# Fitting a nanobody to an HMA domain-containing protein

This site on an HMA domain-containing protein is mostly helical and mixes charged, polar and nonpolar residues. A nanobody must match its shape while replacing the hydrogen bonds that buried polar groups lose with water. All structures and binding outcomes here come from computation, not experiment.

Target: MGRRRLLQPSLWDIAAMCSCQQHSGTANSTSAPKDAISFRVEDMTCGHCAGTIKKAIEGQLPGSAVTADPASKLVSVVGAADFSAIKSIVTGAGYTPSPDRVS

Starting nanobody: QVQLVETGGGLVQPGGSLRLSCTASGFDFDIYAMNWVRQAPGKGLEWLSRIGAAGQNPKYADSVKGRFTISRDNAKNTLYLQMNSLQPDDTAVYFCARNNLLRGGGLSSLDSWGQGTQVTVSS

Predicted structure:
């Protein structure tokens, strides 16, 4: 346990963290039509993370619409055809997208 | 225009500490993972650290692990590097750099760089 065990859980973790339970809502589940690219992001832990991923994809792929659900870890993208580009955007934001799409 | 401006460099004695700042403008800072990279005199670029857009998943090169701490404050559009236990081999120009959202990870995926701030560790 040496000095490296000094992982200090403190109030600064709370101020900068993405782990709080937010009102993410479940209304976003309606955006998974058959044309959607869906994939998992296991490190999307809260609504702020989901919002970051949504903002990154929609900003780089104009015309796309993104639903991201931290409870299910599922991200669905409508209006984009290139899963490889979507993965690069999510990775570039510092999240880990699943290597294969769910749908 | 994307702008990244590093500050906080200077002259410090061995064993000393410095905190670098990188202020971002011209883009949406809170959707990009951010990195620190340095270049010692006469040497190539050395990647040091990366932090996710929301402050998650900090990563470090072995050469600085345990001595340097990356952090960010998205409300201030600012990236930080706390550098402790500095040694003469840490003398370099330090750059902050933004991940390219369309190319993914790796050093070659860094698409925007600051001008750098000089850190000199010398007695």
């Amino acid at each position: 346990m040496g000095r490296r065990r000094l992982l200090q859980p403190s109030l600064w973790d709370i101020a900068a963290m993405c782990s709080c339970q937010q009102h993410s809502g479940t209304a976003n589940s309606t955006s998974a039509p058959k044309d959607a690219i869906s994939f998992r992001v296991e490190d999307m832990t809260c609504g702020h993370c989901a919002g970051t991923i949504k903002k990154a994809i929609e900003g780089q792929l104009p015309g796309s619409a993104v639903t991201a659900d931290p409870a299910s870890k599922l991200v669905s993208v409508v209006g984009a055809a290139d899963f490889s580009a979507i993965k690069s955007i999510v990775t570039g934001a510092g999240y880990t997208p699943s290597p294969d799409r769910v749908s | 225009q994307v702008q990244l401006v590093e500050t906080g460099g200077g002259l410090v004695q061995p064993g000393g500490s410095l905190r670098l700042s990188c202020t971002a403008s011209g883009f949406d800072f809170d959707i990009y993972a951010m990195n620190w990279v340095r270049q010692a005199p006469g040497k190539g670029l050395e990647w040091l650290s990366r932090i996710g857009a929301a402050g998650q998943n900090p990563k470090y090169a072995d050469s600085v692990k345990g001595r340097f701490t990356i952090s960010r404050d998205n409300a201030k559009n600012t990236l930080y590097l706390q550098m402790n236990s500095l040694q003469p081999d840490d003398t370099a120009v330090y750059f902050c750099a933004r991940n390219n959202l369309l190319r993914g990870g790796g050093l070659s995926s860094l698409d925007s760089w600051g001008q750098g701030t000089q850190v000199t560790v010398s007695s």

Numbering is sequential along each chain, not an antibody scheme. Residues belong to the nanobody unless marked as the target's.

## Round 1

Problem: The starting design has no reliable pose, so its contacts are unknown. What does isoleucine in place of Asp30 do in CDR1?

Solution: It is predicted to impair binding. The pose stays uncertain, leaving no contacts to explain why.

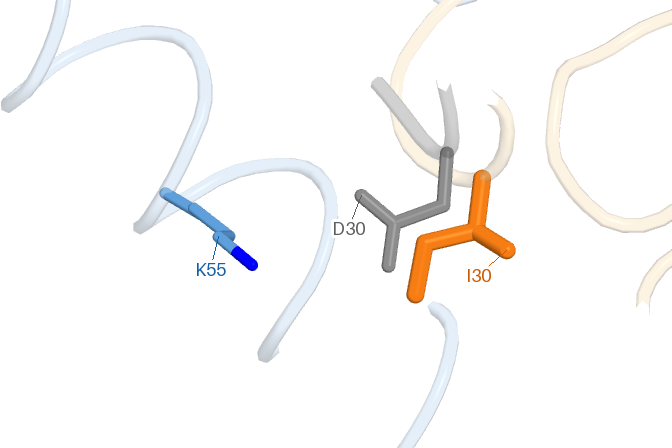
Isoleucine (orange) in place of Asp30 (gray), with target Lys55 (blue). Here and below, any dashes link polar atoms that lie close in one sampled model; only those that persist from model to model count as bonds in the text.

## Round 2

Problem: Ala53 in CDR2 also has no assignable partners. How does isoleucine in its place fare?

Solution: It comes out behind the start in the prediction, again without an interpretable pose.

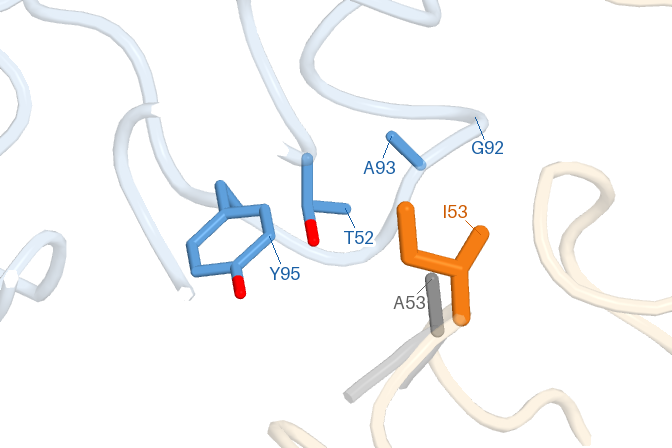
Isoleucine in place of Ala53, with target Thr52, Ala93 and Tyr95.

## Round 3

Problem: What about serine in place of Gly104, a CDR3 residue of unknown contacts?

Solution: Binding is predicted to improve greatly, and Ser104 is kept. A pose emerges, although serine only grazes target Ser88. Being less flexible than glycine, it may steady the loop.

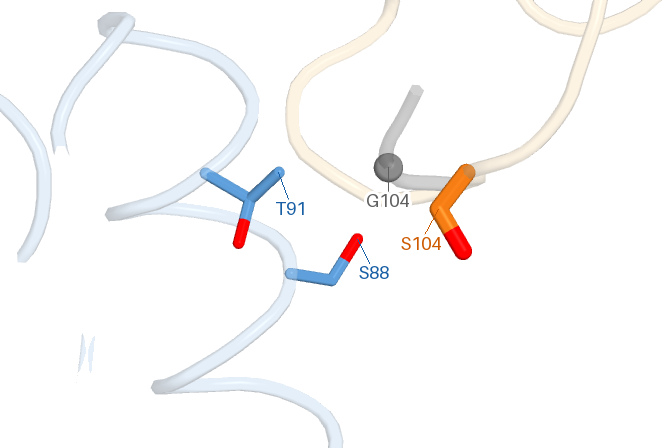
Serine in place of Gly104, with target Ser88 and Thr91.

## Round 4

Problem: Asn99 hydrogen-bonds to the backbone of target Gly92, Ser104 grazes target Ser88, and Leu107 has no lasting contact. What follows from aspartate, glycine and isoleucine in their respective places?

Solution: The variant underperforms the best design so far in silico. None of the new residues holds a contact, and Leu101 loses target Gln60 and Ile89. The loop may have loosened, but no single mutation can be blamed.

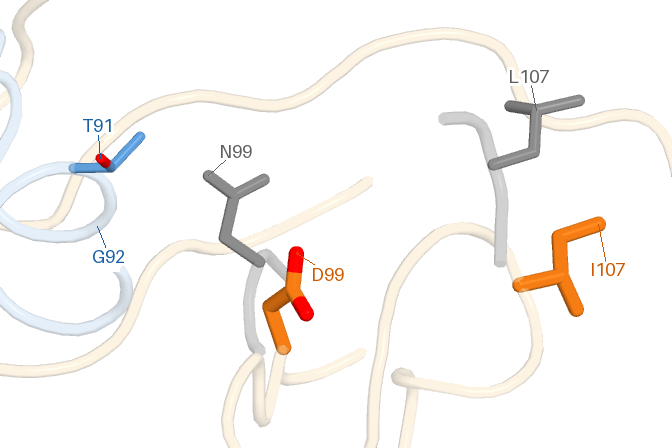
Aspartate in place of Asn99 and isoleucine in place of Leu107, with target Thr91 and Gly92.

## Round 5

Problem: Leu101 in CDR3 lies against target Gln60, Ile89 and Gly92, while its backbone hydrogen-bonds to target Ser88 and Ile89. What does isoleucine in its place do?

Solution: It falls far behind in the prediction, and the pose becomes unreliable. Isoleucine branches nearer the backbone, which may disturb both packing and hydrogen bonds.

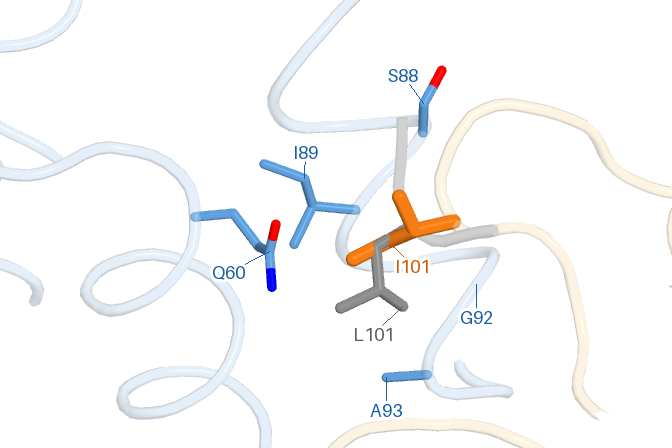
Isoleucine in place of Leu101, with target Gln60, Ser88 and Ile89.

## Round 6

Problem: Asn99 touches target Gly92 and bonds to its backbone. How does aspartate in place of Asn99 fare alone?

Solution: It is predicted to impair binding. Asp99 still touches target Gly92 but loses the hydrogen bond, plausibly because a carboxylate cannot donate one. New bonds from Tyr32 to target Gln60 and from Arg50 to the target's Thr91 backbone do not compensate.

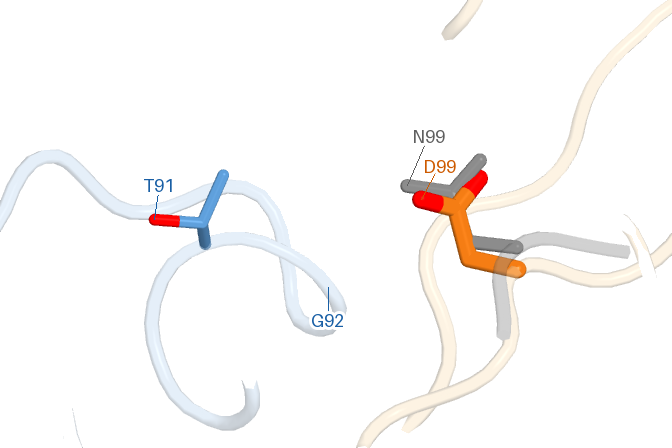
Aspartate in place of Asn99, with target Thr91 and Gly92.

## Round 7

Problem: Tyr32 skims target Gln60 and Gly92, Asn57 hydrogen-bonds to target Asp43 and Gly94, and Leu101 rests against target Gln60, Ile89 and Gly92. What happens with phenylalanine, aspartate and isoleucine in their respective places?

Solution: The variant badly underperforms in silico and has no dependable pose. Ile101 did this alone, so the other mutations cannot be judged, though Asp57 might repel target Asp43.

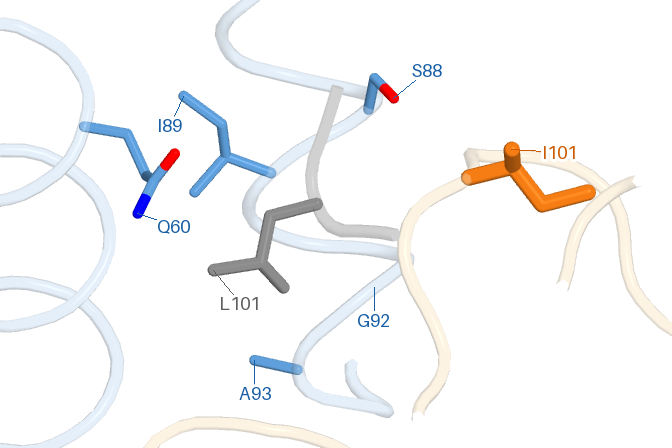
Isoleucine in place of Leu101, overlaid on the earlier pose, with target Gln60, Ser88 and Ile89.

## Round 8

Problem: Ala33 in CDR1 shares a backbone hydrogen bond with target Gly92 and touches target Ala93. What does tyrosine in place of Ala33 do?

Solution: It is predicted to impair binding severely, and no reliable pose remains. Backbones this close probably leave no room for a ring.

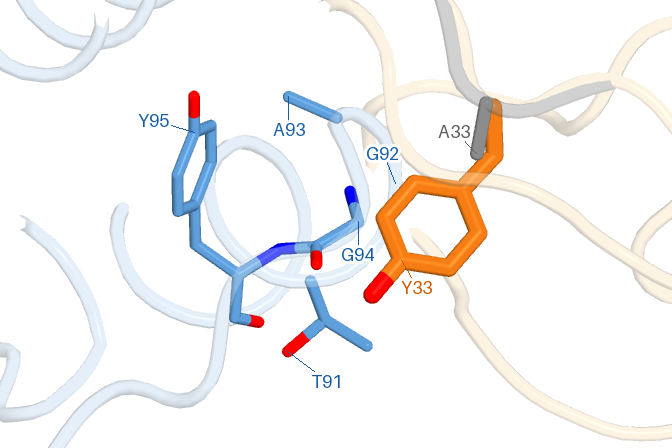
Tyrosine in place of Ala33, overlaid on the earlier pose, with target Gly92 and Ala93.

## Round 9

Problem: Leu101 fits against target Gln60, Ile89 and Gly92. How does tryptophan in its place fare?

Solution: It comes out far behind in the prediction, with no settled pose. Together with round 5, this suggests that leucine's shape matters more than hydrophobicity alone.

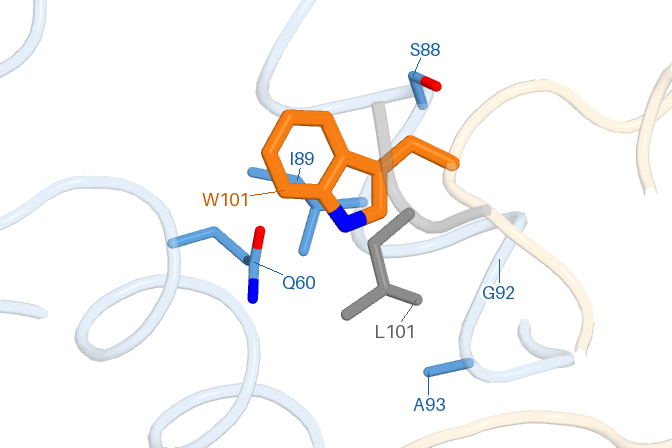
Tryptophan in place of Leu101, overlaid on the earlier pose, with target Gln60, Ile89 and Gly92.

## Round 10

Problem: The backbone of Arg103 in CDR3 hydrogen-bonds to target Ser88. What follows from threonine in place of Arg103?

Solution: The variant underperforms in silico. Thr103 keeps no stable contact, perhaps because its branched side chain shifts the backbone.

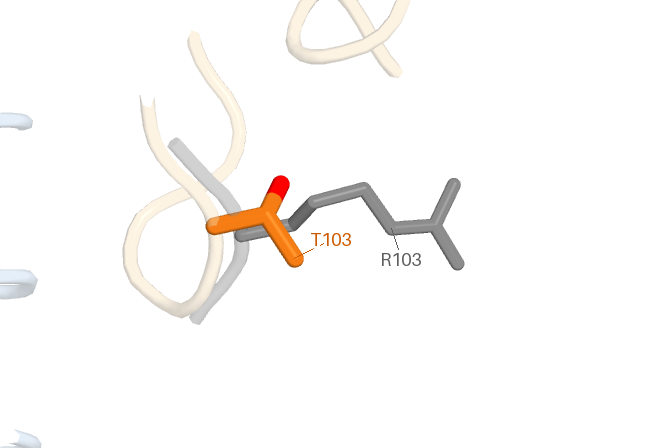
Threonine in place of Arg103, with the old binder overlaid on the new pose and no target residue close enough to draw.

## Round 11

Problem: Ala54 in CDR2 only just reaches target His48, Thr52 and Tyr95. What does leucine in place of Ala54 do?

Solution: It is predicted to improve binding and joins Ser104 in the best design so far. Leu54 nestles against target His48, Cys49 and Thr52, probably filling space that alanine leaves empty along the helix.

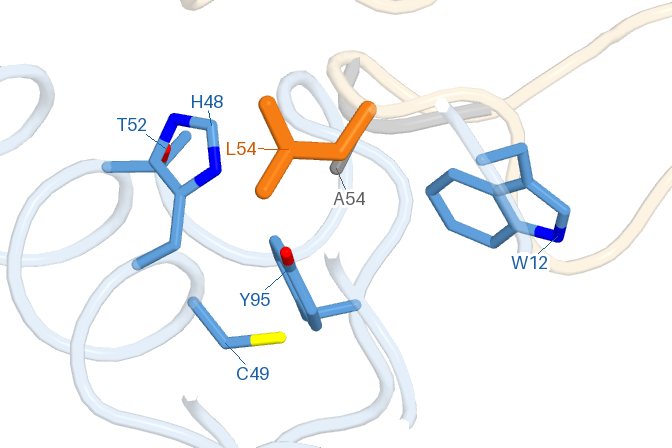
Leucine in place of Ala54, with the old binder overlaid on the new pose, beside target His48, Cys49 and Thr52.

## Round 12

Problem: Asn99 now touches target Gly92 without a hydrogen bond, while Gly105 and Ser109 lack steady contacts. What happens with leucine, glutamine and alanine in their respective places?

Solution: The trio comes out ahead in the prediction and is kept. Leu99 still touches target Gly92, and the other two remain without partners. Tyr32 settles against target Gln60, while Leu101 trades target Gln60 and Ile89 for packing against target Ser88 and Thr91. Leucine may be easier to bury than an unpaired amide, but no mutation is isolated.

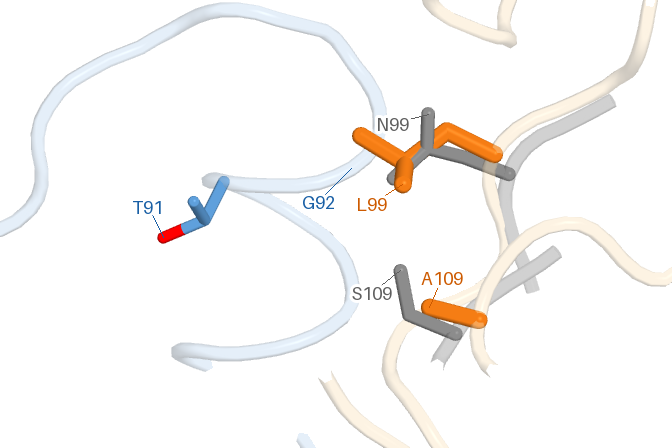
Leucine in place of Asn99 and alanine in place of Ser109, with target Thr91 and Gly92.

## Round 13

Problem: Asp28 touches target Lys55, Tyr32 meets target Gln60, and Ala33 bonds to target Gly92 through the backbone. How do phenylalanine, tryptophan and tyrosine fare in their respective places?

Solution: They are predicted to impair binding greatly, leaving the pose unresolved. Crowding by Tyr33 could be enough, as round 8 suggests.

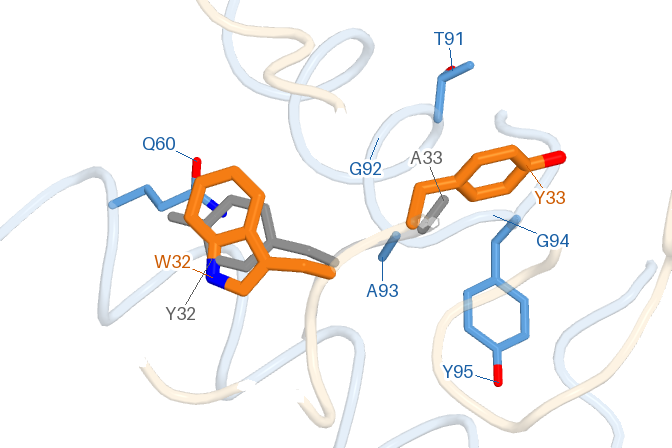
Tryptophan in place of Tyr32 and tyrosine in place of Ala33, overlaid on the earlier pose, with target Gln60 and Gly92.

## Round 14

Problem: Leu54 covers target His48, Cys49 and Thr52, Leu99 touches target Gly92, and Leu102 meets target Ala85 and Ile89. What follows from tyrosine, glutamine and tryptophan in their respective places?

Solution: The variant underperforms by a wide margin in silico. Tyr54 retains only target His48, Gln99 keeps target Gly92, Trp102 adds target Gln60, and Leu101 exchanges partners, losing target Ser88. Poorer packing at position 54 may contribute, but the effects cannot be separated.

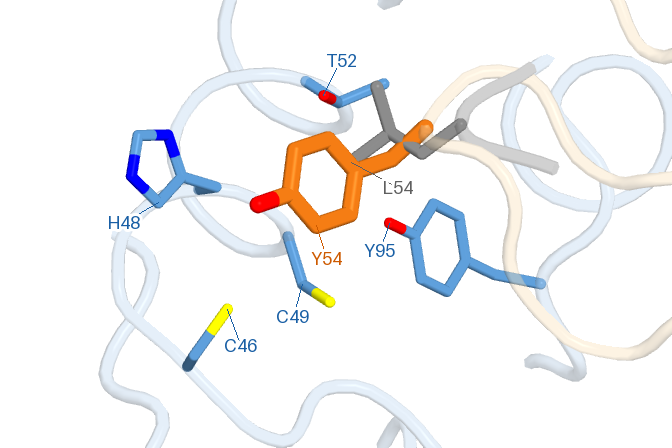
Tyrosine in place of Leu54, with target His48, Cys49 and Thr52.

## Round 15

Problem: Leu54 lies on target His48, Cys49 and Thr52, Leu99 meets target Gly92, and Leu107 has no steady partner. What do histidine, asparagine and methionine do in their respective places?

Solution: They come out far behind in the prediction. His54 reaches only target His48, Asn99 keeps target Gly92, and Met107 gains nothing. The round 12 rearrangement of Tyr32 and Leu101 reverses. Again a ring may fit position 54 poorly, though it is not tested alone.

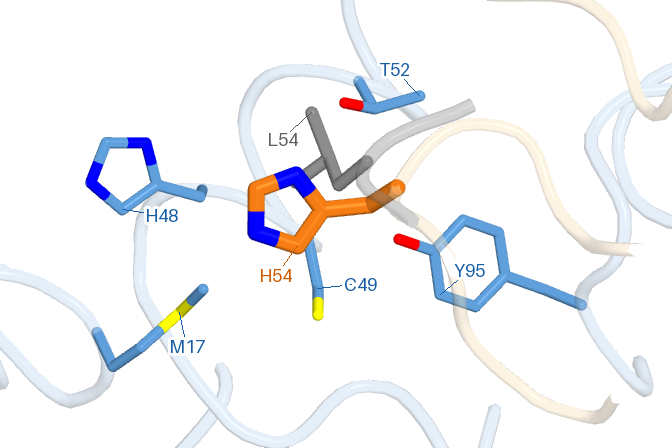
Histidine in place of Leu54, with target His48, Cys49 and Thr52.

## Round 16

Problem: Asn100 in CDR3 brushes target Gln60. How does glutamine in place of Asn100 fare?

Solution: It is predicted to impair binding sharply. The pose shifts, Gln100 grazes target Gly92, Tyr32 loses target Gln60, and Leu101 changes partners. Asparagine may help shape the loop in a way the longer amide cannot.

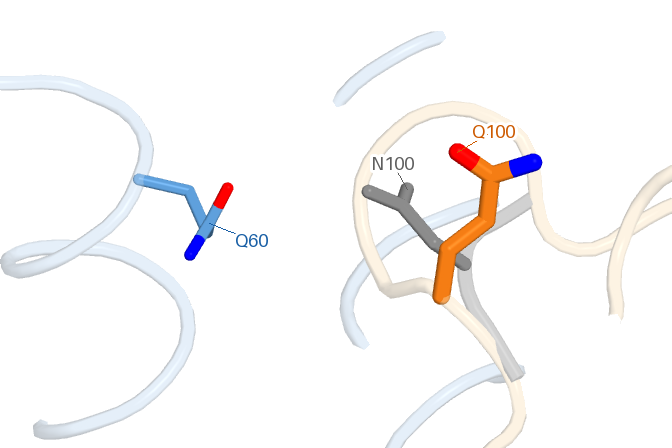
Glutamine in place of Asn100, with target Gln60.

## Round 17

Problem: Ser108 in CDR3 has no persistent target contact. What does glutamate in its place do?

Solution: Predicted binding is about the same, and the mutation is not kept. Glu108 also finds no target partner, so its charge probably stays in water.

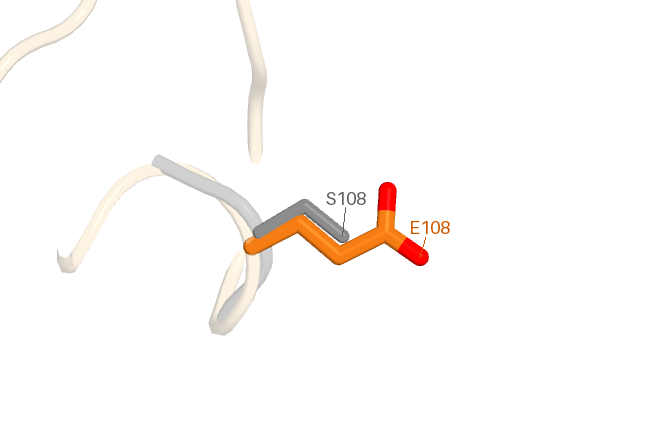
Glutamate in place of Ser108, with no target residue close enough to draw.

## What the predictions favor

The best design overall, from round 12, carries Leu54, Leu99, Ser104, Gln105 and Ala109. It far outperforms the start in silico and has a confidently modelled interface.

Final nanobody: QVQLVETGGGLVQPGGSLRLSCTASGFDFDIYAMNWVRQAPGKGLEWLSRIGALGQNPKYADSVKGRFTISRDNAKNTLYLQMNSLQPDDTAVYFCARLNLLRSQGLSALDSWGQGTQVTVSS

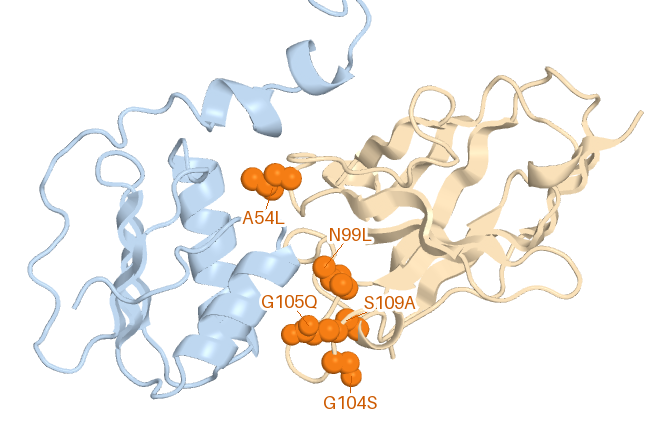
The final complex, with the target pale blue, the nanobody pale orange and side chains that differ from the start as orange spheres.

The predictions favor a close approach to the target's backbone from Gly92 to Gly94. Small Ala33 and Ala53 bond to it through their own backbones, and the amides Gln56 and Asn57 add hydrogen bonds, with Asn57 also reaching target Asp43. In CDR1, Asp30 forms a salt bridge with target Lys55, which Asp28 and Ile31 also touch, while Tyr32 meets target Gln60.

Against the helices, the predictions favor leucine: Leu54 on target His48, Cys49 and Thr52, and Leu101 on target Ser88 and Thr91. Leu99 on target Gly92 and Leu102 on target Ala85 and Ile89 extend this packing, though neither is tested alone. Asn100, Arg103 and Ser104 appear to matter for loop shape.

The predictions argue against a ring at position 33, isoleucine or tryptophan at 101, aspartate at 99 and, less certainly, rings at 54. Even conservative mutations in CDR3 can carry a large predicted cost.